Nanobody design against a Gemmatimonadota sigma-70 region 2 protein

The target is an RNA polymerase sigma-70 region 2 domain-containing protein from unclassified Gemmatimonadota.

Target sequence: MRTSEPCDTAGNPEVPDASLVARIATKRDRQALDLLYRRHGGALYDVALGIVPDPVEARRSVAWVFRQAWRTPALFGSTLVPVSAWLVELTRTDACARARNHRSNGNGQIRQAETSRDGVAQRRRAEP

Starting nanobody, numbered sequentially along the chain: EVQLVESGGGLVQAGGSLRLSCVASGINIGDTPIAWYRQPPGNERDWVATILSTLISYADSVKGRFTVSRDNAKNTLYLQMNSLEPEDTATYYCWDHWHGIWGQGTLVTVSS

This is the structural model for those sequences.
Amino acid sequence: MRTSEPCDTAGNPEVPDASLVARIATKRDRQALDLLYRRHGGALYDVALGIVPDPVEARRSVAWVFRQAWRTPALFGSTLVPVSAWLVELTRTDACARARNHRSNGNGQIRQAETSRDGVAQRRRAEP
Amino acid sequence: EVQLVESGGGLVQAGGSLRLSCVASGINIGDTPIAWYRQPPGNERDWVATILSTLISYADSVKGRFTVSRDNAKNTLYLQMNSLEPEDTATYYCWDHWHGIWGQGTLVTVSS
Repeated sequence: MRTSEPCDTAGNPEVPDASLVARIATKRDRQALDLLYRRHGGALYDVALGIVPDPVEARRSVAWVFRQAWRTPALFGSTLVPVSAWLVELTRTDACARARNHRSNGNGQIRQAETSRDGVAQRRRAEP
Repeated sequence: EVQLVESGGGLVQAGGSLRLSCVASGINIGDTPIAWYRQPPGNERDWVATILSTLISYADSVKGRFTVSRDNAKNTLYLQMNSLEPEDTATYYCWDHWHGIWGQGTLVTVSS
């Protein structure tokens, strides 16, 4: 009964990452996002952790990257670079920014107002 | 407090060149994916190019004619546009992916 761990690899390697991104873009396909996460999330976490050695921050970096794949799949779609390479570079760049922010800041005050306020005053206007 | 300000647009004849600038404040431009988009009159915004770290991608319609570069010391993203065609007429925007912030745009008009 221990066949569930091949789920990651049986995350159906026949389906290319680019097809998953296209399904997110055209159909808002949540299952495609979940499959991308299952396929790549562990490796991205290891990348982030190597740059910002804090498991919470590393997990946040990976989560942020997949949130961006959901919000703006075009970043991953129309390139010569494989989706996986984009995911790695996004993770590296975000993790480096987190590490640099801690150094320059002396911190403990990070993340306060800057993330929560930008979306709070959303109107009920028609969405696009 | 994040702002993006585009400049460098104007009227140019077909075959000409322009360089657009996007100056950022409140972020370090080298630490975030930044993109150029354009909106032709009466149409939706179209992706033009993205730079992240050492990765640069271009839309097929501009590849070979447009070049993105970055000057981290000036916190500025550039779009060098060569061999301009009337179909390149659009308002050009830079976009900060992490913060969901657009600039105000700069209009490029290419006349024949």

Every structure here is computed rather than measured, as is every gain, loss or lack of change in binding.

1. The first mutant combines Leu55Lys in CDR2 with Trp98Phe in CDR3, and the predicted verdict is a poorer binder than the starting design. One mutation puts a charge in place of a hydrocarbon side chain, and the other shrinks an aromatic ring system. Neither design can be placed reliably on the target, so we have no contacts to explain the difference. The starting design remains the current lead.

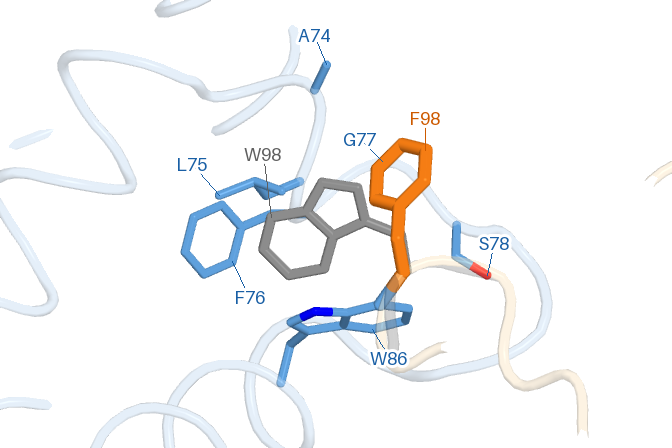
Trp98Phe beside target Leu75, Phe76 and Trp86, with the old side chain in gray, the new one in orange and target residues in blue. Only one of the repeated predictions is pictured each time, with dashes for its possible hydrogen bonds; the description keeps to bonds found in a majority of the models.

2. After Thr32Val in CDR1 and Leu55Gly in CDR2, the binder is predicted to bind more loosely. Valine keeps the shape of threonine without its hydroxyl, while glycine removes a side chain altogether and frees the backbone. Again neither design settles into a trustworthy binding mode, so the cause is unclear, and both mutations are dropped.

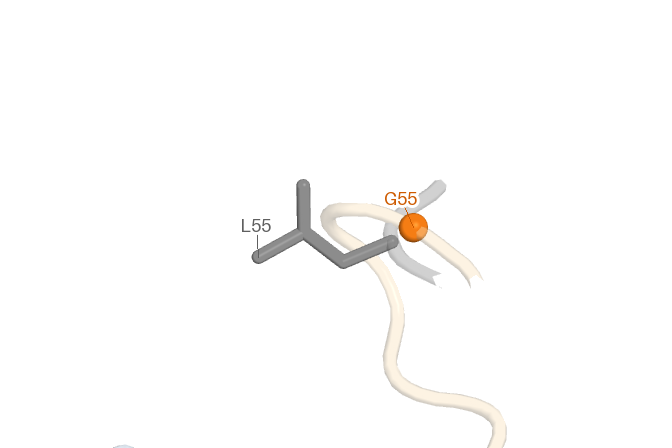
Leu55Gly, with no target residue near enough to be drawn.

3. Once Pro33Met in CDR1 and Trp98Met in CDR3 are made, the binder is predicted to grip the target far more tightly than the current lead does. A defined interface now appears. Met33 lies against target Leu75 and Leu90, and Met98 against target Trp64, Thr93 and Asp94, all of them in helices. Flexible, nonpolar methionines may mold to this surface better than rigid proline or bulky tryptophan, though we cannot divide the credit between them. Both are carried forward.

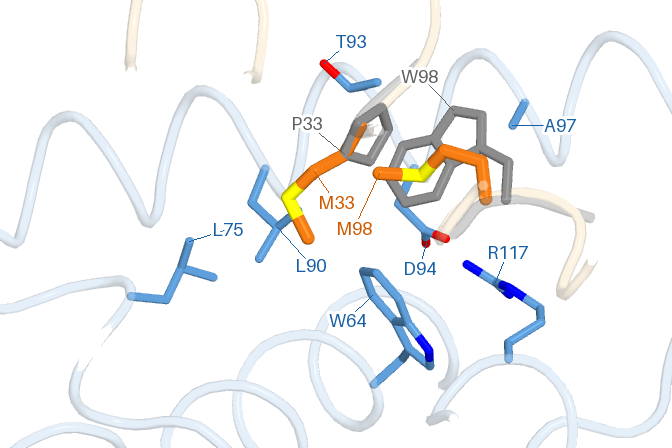
Pro33Met and Trp98Met with target Trp64, Leu75, Leu90, Thr93 and Asp94.

4. With Leu52Phe and Leu55Pro applied to CDR2, predicted binding is greatly reduced. In the current lead, Leu52 rests on target Trp86, Glu89, Leu90 and Thr93, and Leu55 on target Val81, Trp86 and Glu89. The mutant has no dependable placement. A phenyl ring may be too large, or proline may distort the loop, and either could disrupt this patch. Both leucines stay.

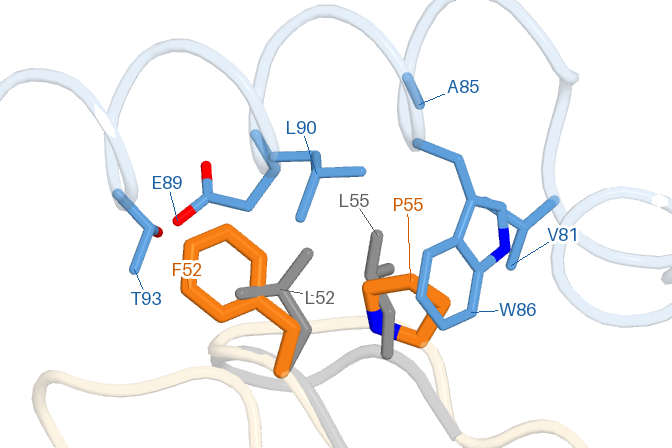
Leu52Phe and Leu55Pro with target Val81, Trp86, Glu89, Leu90 and Thr93.

5. For the His97Val mutant, in CDR3, modelled binding improves a great deal. His97 leans on target Trp64, whereas Val97 meets target Leu75, a natural partner for a small aliphatic side chain. The binder also shifts, bringing its Met33 onto target Trp86 and its Trp95 onto the target loop residue Thr72. The benefit may therefore come as much from reseating the neighbors as from the valine's own contact. This mutant becomes the current lead.

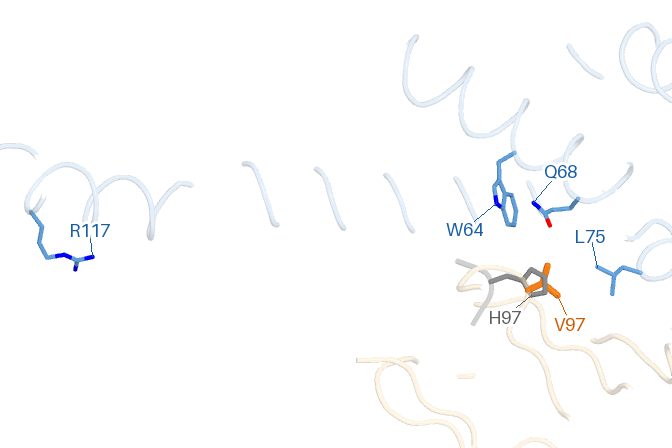
His97Val with target Trp64, Gln68 and Leu75.

6. Under Thr32Asp, the interface is expected to become much weaker. Binder Thr32 only grazes target Thr93, and Asp32 makes no lasting contact. A new hydrogen bond from binder Ser57 to the backbone of target Gly77 evidently does not compensate. So small a lost contact hardly explains the size of the effect; the added charge or a changed CDR1 conformation may be responsible. Thr32 is retained.

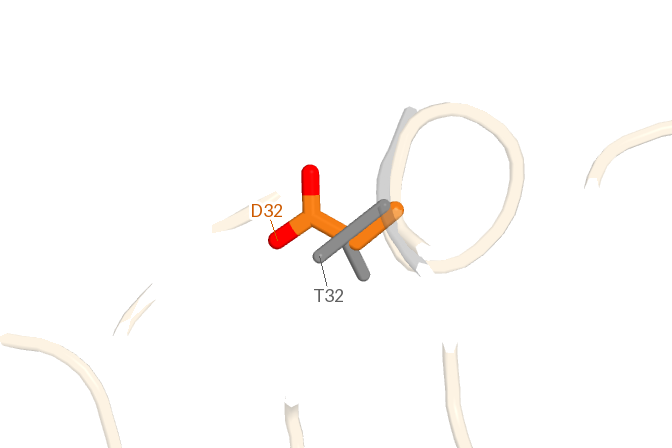
Thr32Asp, with no target residue close enough to appear.

7. The next mutant pairs Thr32Phe with Leu52Tyr, and the computed verdict is a severely impaired binder. The light touch of Thr32 on target Thr93 and the seat of Leu52 between target Trp86 and Thr93 give way to an uncertain placement. As in mutant 4, an aromatic ring at position 52 may not fit, but the new bulk at 32 could also be to blame. Neither is kept.

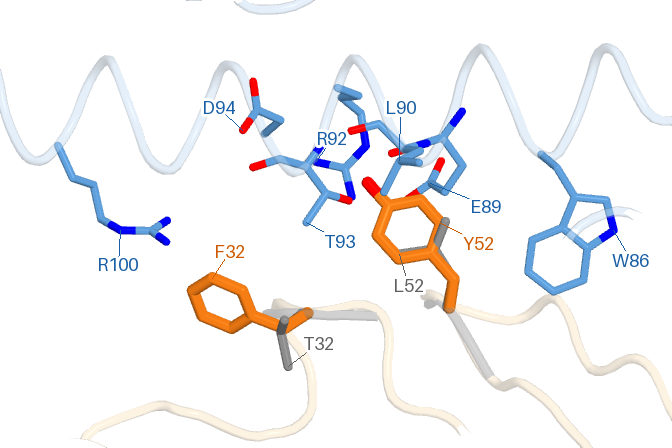
Thr32Phe and Leu52Tyr with target Trp86, Glu89, Leu90 and Thr93.

8. After Asp31Arg in CDR1, the binder is expected to bind about as before. Asp31 makes only glancing contact with target Thr93 and Arg100. Arg31 brings its positive charge close to that same target arginine, and the binder shifts. One would expect repulsion, but long side chains at the edge of an interface may have enough water and room to soften it. The current lead is unchanged.

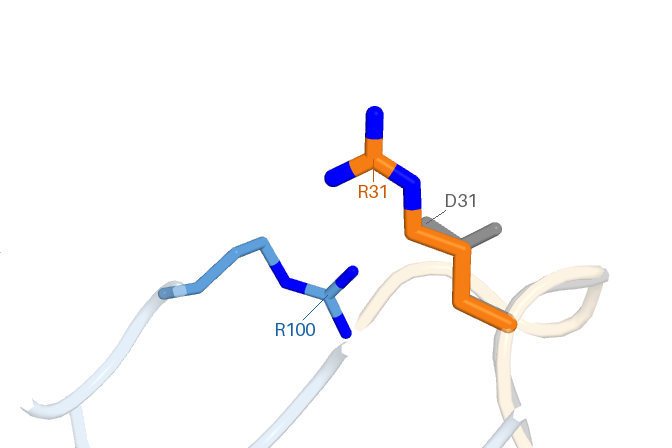
Asp31Arg near target Arg100.

9. Once Leu52Tyr and Ser53Lys are made in CDR2, the binder is expected to hold the target far more loosely than the current lead does. Ser53 normally sits against target Glu89 and hydrogen bonds to it. Lysine might in principle form a salt bridge there, but the mutant cannot be positioned with any certainty. Since Tyr52 also appears in mutant 7, we cannot say that the lysine is at fault. Both are discarded.

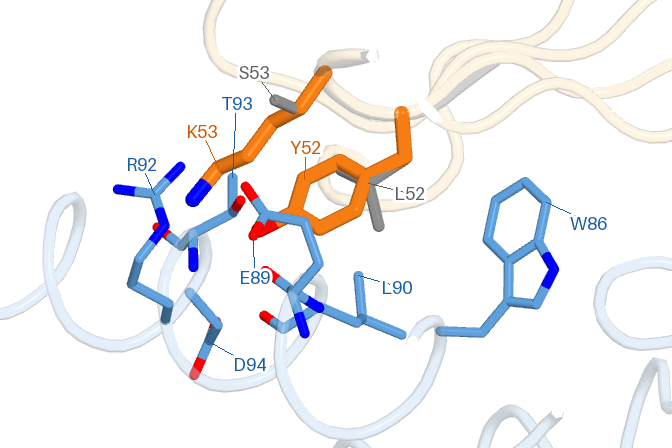
Leu52Tyr and Ser53Lys with target Trp86, Glu89, Leu90 and Thr93.

10. With Ala35Ile in CDR1 and Thr50Ile in CDR2, computed binding is much reduced. Locally things look reasonable: Ile35 presses on target Leu75, which Ala35 only brushes, and Ile50 keeps the threonine's contacts with target Leu75 and Trp86. But the binder moves, its Trp95 leaving target Thr72 and its Val97 leaving target Leu75. I suspect the extra bulk props CDR3 away from the surface. The current lead stands.

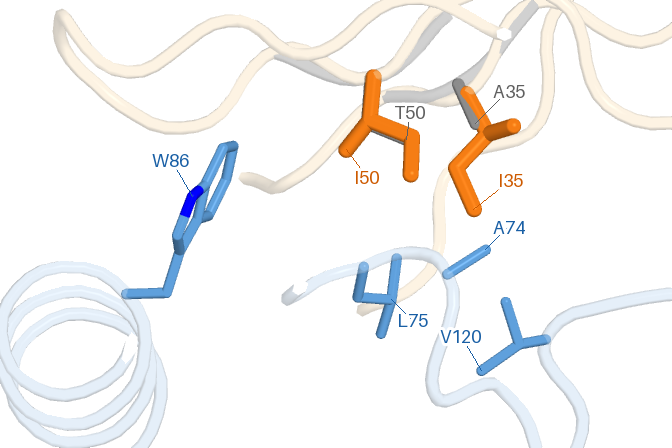
Ala35Ile and Thr50Ile with target Ala74, Leu75 and Trp86.

11. For the mutant carrying Thr50Val and Ser53Ala, predicted binding persists at about the same level. Val50, nearly the size of threonine, still meets target Leu75 and Trp86. Ala53 stays against target Glu89 without the hydrogen bond, and binder Val97 loses touch with target Leu75. Unless the mutations offset each other, this suggests that size matters more than the hydroxyl at both positions. Neither is adopted.

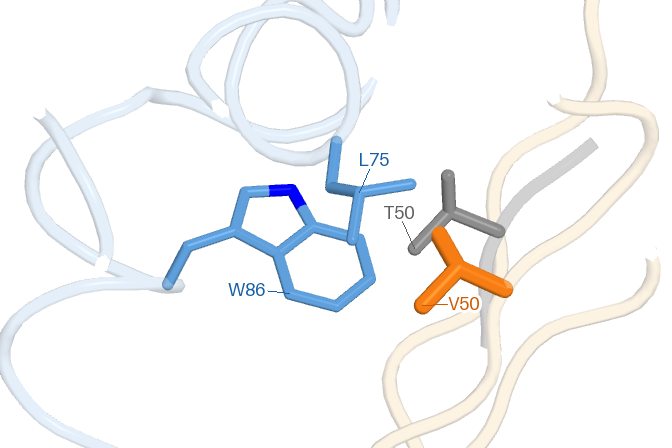
Thr50Val with target Leu75 and Trp86.

12. Under Leu52Ile and Leu55Tyr, the modelled interface becomes far weaker. In the current lead the two leucines together cover target Val81, Ala85, Trp86, Glu89, Leu90 and Thr93, while the mutant finds no convincing binding mode. Isoleucine branches closer to the backbone than leucine, and tyrosine is larger and more polar, so either could spoil a close fit. The leucines remain.

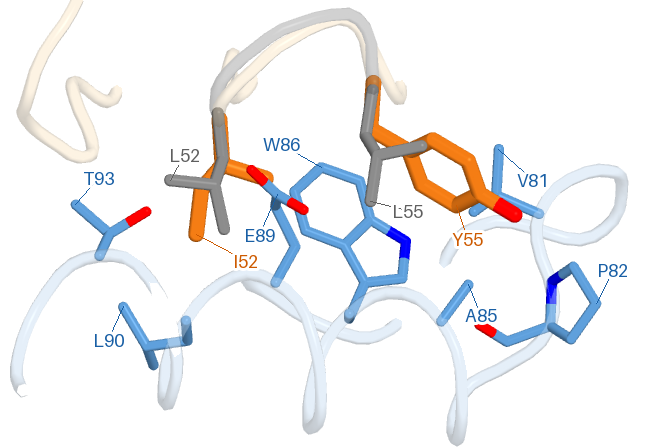
Leu52Ile and Leu55Tyr with target Val81, Ala85, Trp86, Glu89, Leu90 and Thr93.

13. Ala35Ser comes next, and the predicted verdict is a weaker binder. Serine skims target Leu75 much as alanine does, and the backbone of binder Met98 even gains a hydrogen bond to target Arg117. These contacts do not account for the decline. Possibly a hydroxyl is costly to shield from water beside a leucine. Ala35 stays.

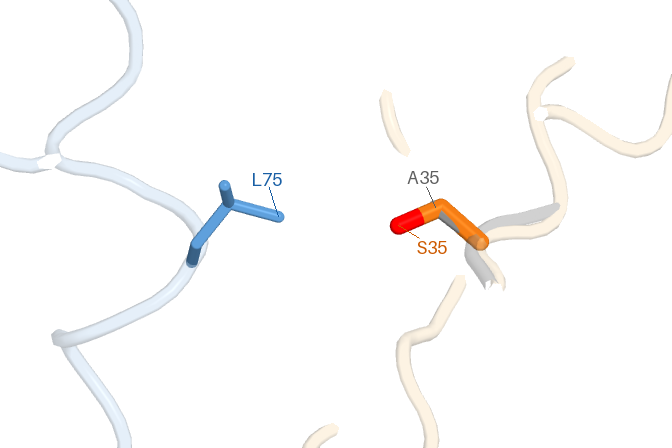
Ala35Ser beside target Leu75.

14. After Asp31Arg together with Gly100Asp in CDR3, the binder is predicted to bind more tightly. Arg31 again trades faint contacts with target Thr93 and Arg100 for a like-charge approach to that arginine. Binder position 100 makes no persistent target contact as either glycine or aspartate. Because Asp31Arg alone is neutral in mutant 8, the gain seems to need Asp100, by itself or in combination. An effect on loop shape or overall charge is conceivable, but the contacts do not show the reason. Both mutations enter the current lead.

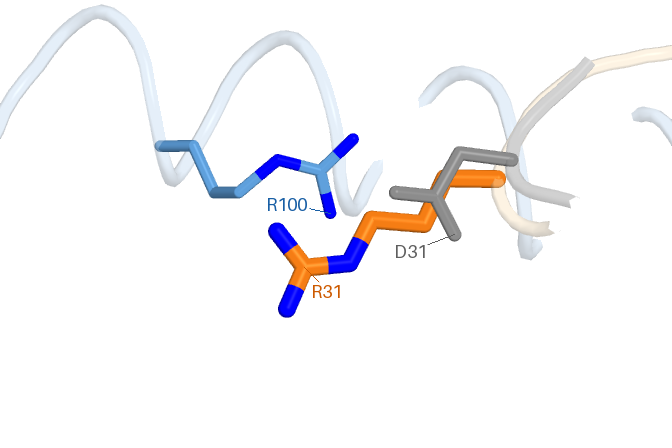
Asp31Arg with target Arg100.

15. Once Leu55Val and Trp95His are made, the binder is predicted to grip the target much more loosely than the current lead does. Leu55 in CDR2 reaches target Val81, Ala85, Trp86 and Glu89, and Trp95 in CDR3 covers target Thr72 and Leu75. With both side chains smaller, no reliable complex emerges. Loss of nonpolar surface in two separate places is a plausible cause, though their shares are unknown. Neither mutation is kept.

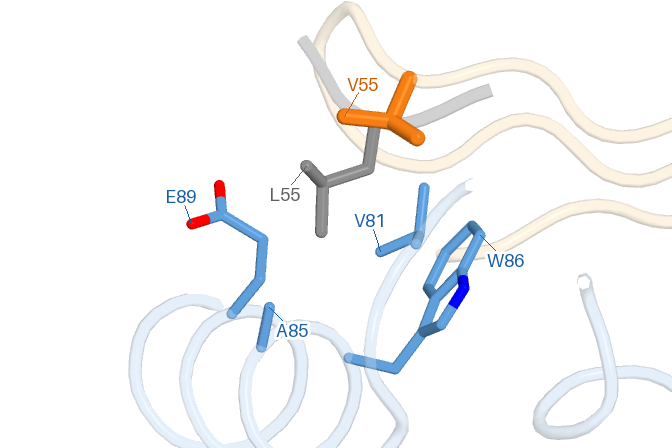
Leu55Val with target Val81, Ala85, Trp86 and Glu89.

16. With Leu52Ser alone, predicted binding falls steeply. Ser52 still touches target Trp86 and Glu89 but no longer reaches Leu90 or Thr93. The binder rearranges around target Glu89: Ser52 and Thr54 hydrogen bond to it, Met33 moves onto it and off target Leu75, and Ser53 stops packing against it. New polar bonds, which must compete with water, apparently cannot replace the hydrophobic filling that leucine supplies. Leu52 is retained.

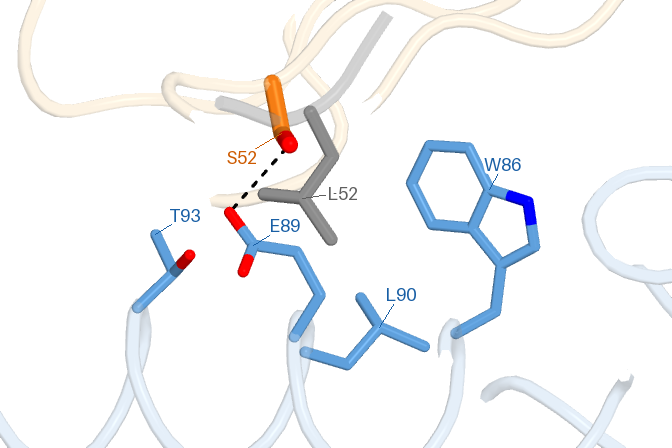
Leu52Ser with target Trp86, Glu89, Leu90 and Thr93.

17. For the mutant with Met33Leu and Thr50Ile, modelled binding deteriorates sharply. Leu33 keeps target Leu75 and Leu90 but loses Trp86. Ile50 adds target Ala74 and Leu75 to the Trp86 contact that Thr50 makes, yet binder Trp95 and Val97 both let go of Leu75, and Trp95 of target Thr72 too. The resemblance to mutant 10 suggests that Ile50 crowds out CDR3, although it is never tested alone. The current lead is kept.

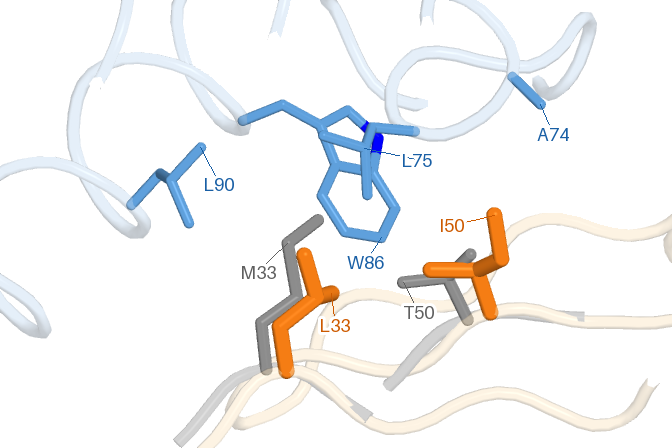
Met33Leu and Thr50Ile with target Ala74, Leu75, Trp86 and Leu90.

18. Under Arg31Tyr and Thr32Glu, the interface is expected to weaken greatly. Tyr31 removes the like-charge pairing with target Arg100 and just reaches target Thr93, while Glu32 loses the threonine's slight contact with Thr93 and finds no stable partner. The contacts explain little, but the echo of Thr32Asp hints that an acid at position 32 is poorly tolerated. Both mutations are dropped.

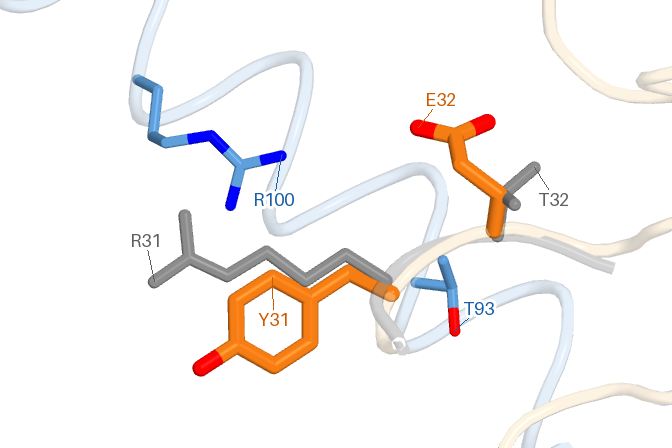
Arg31Tyr and Thr32Glu with target Thr93 and Arg100.

The best design overall is mutant 14, which carries Asp31Arg, Pro33Met, His97Val, Trp98Met and Gly100Asp. It is predicted to bind far better than the starting nanobody, through a well-defined interface.

Final sequence: EVQLVESGGGLVQAGGSLRLSCVASGINIGRTMIAWYRQPPGNERDWVATILSTLISYADSVKGRFTVSRDNAKNTLYLQMNSLEPEDTATYYCWDVMHDIWGQGTLVTVSS

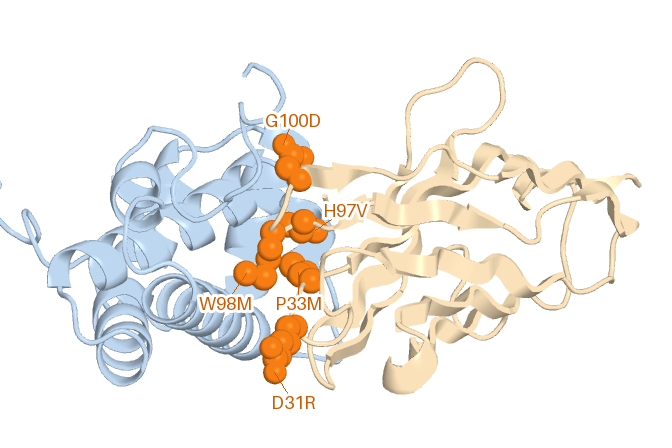
The whole final complex, with the target in pale blue, the binder in pale orange and the side chains that differ from the start as orange spheres.

The predictions favor close nonpolar coverage of the target's helical surface around Leu75, Trp86 and Leu90. On the binder, that means a flexible methionine at 33 to span those residues, and another at 98 to lie across target Trp64, Leu90, Thr93 and Asp94. CDR2 does best with leucines at 52 and 55 flanking target Trp86, the evidence being most direct for 52. Trp95 and a small aliphatic Val97 close over target Leu75, supported by framework Trp47 on target Ala74 and Ser57 on target Trp86.

The models also favor keeping the neighboring binder positions compact: alanine at 35, threonine or valine at 50, and serine or alanine at 53, where the hydrogen bond to target Glu89 appears dispensable. Arg31 with Asp100 is preferred, for reasons the contacts leave open. The changes to avoid, by these predictions, are an acid at 32, a serine at 35 or 52, and probably aromatic rings at 52 or extra bulk at 35 and 50, where added contacts can come at the expense of the fit of CDR3.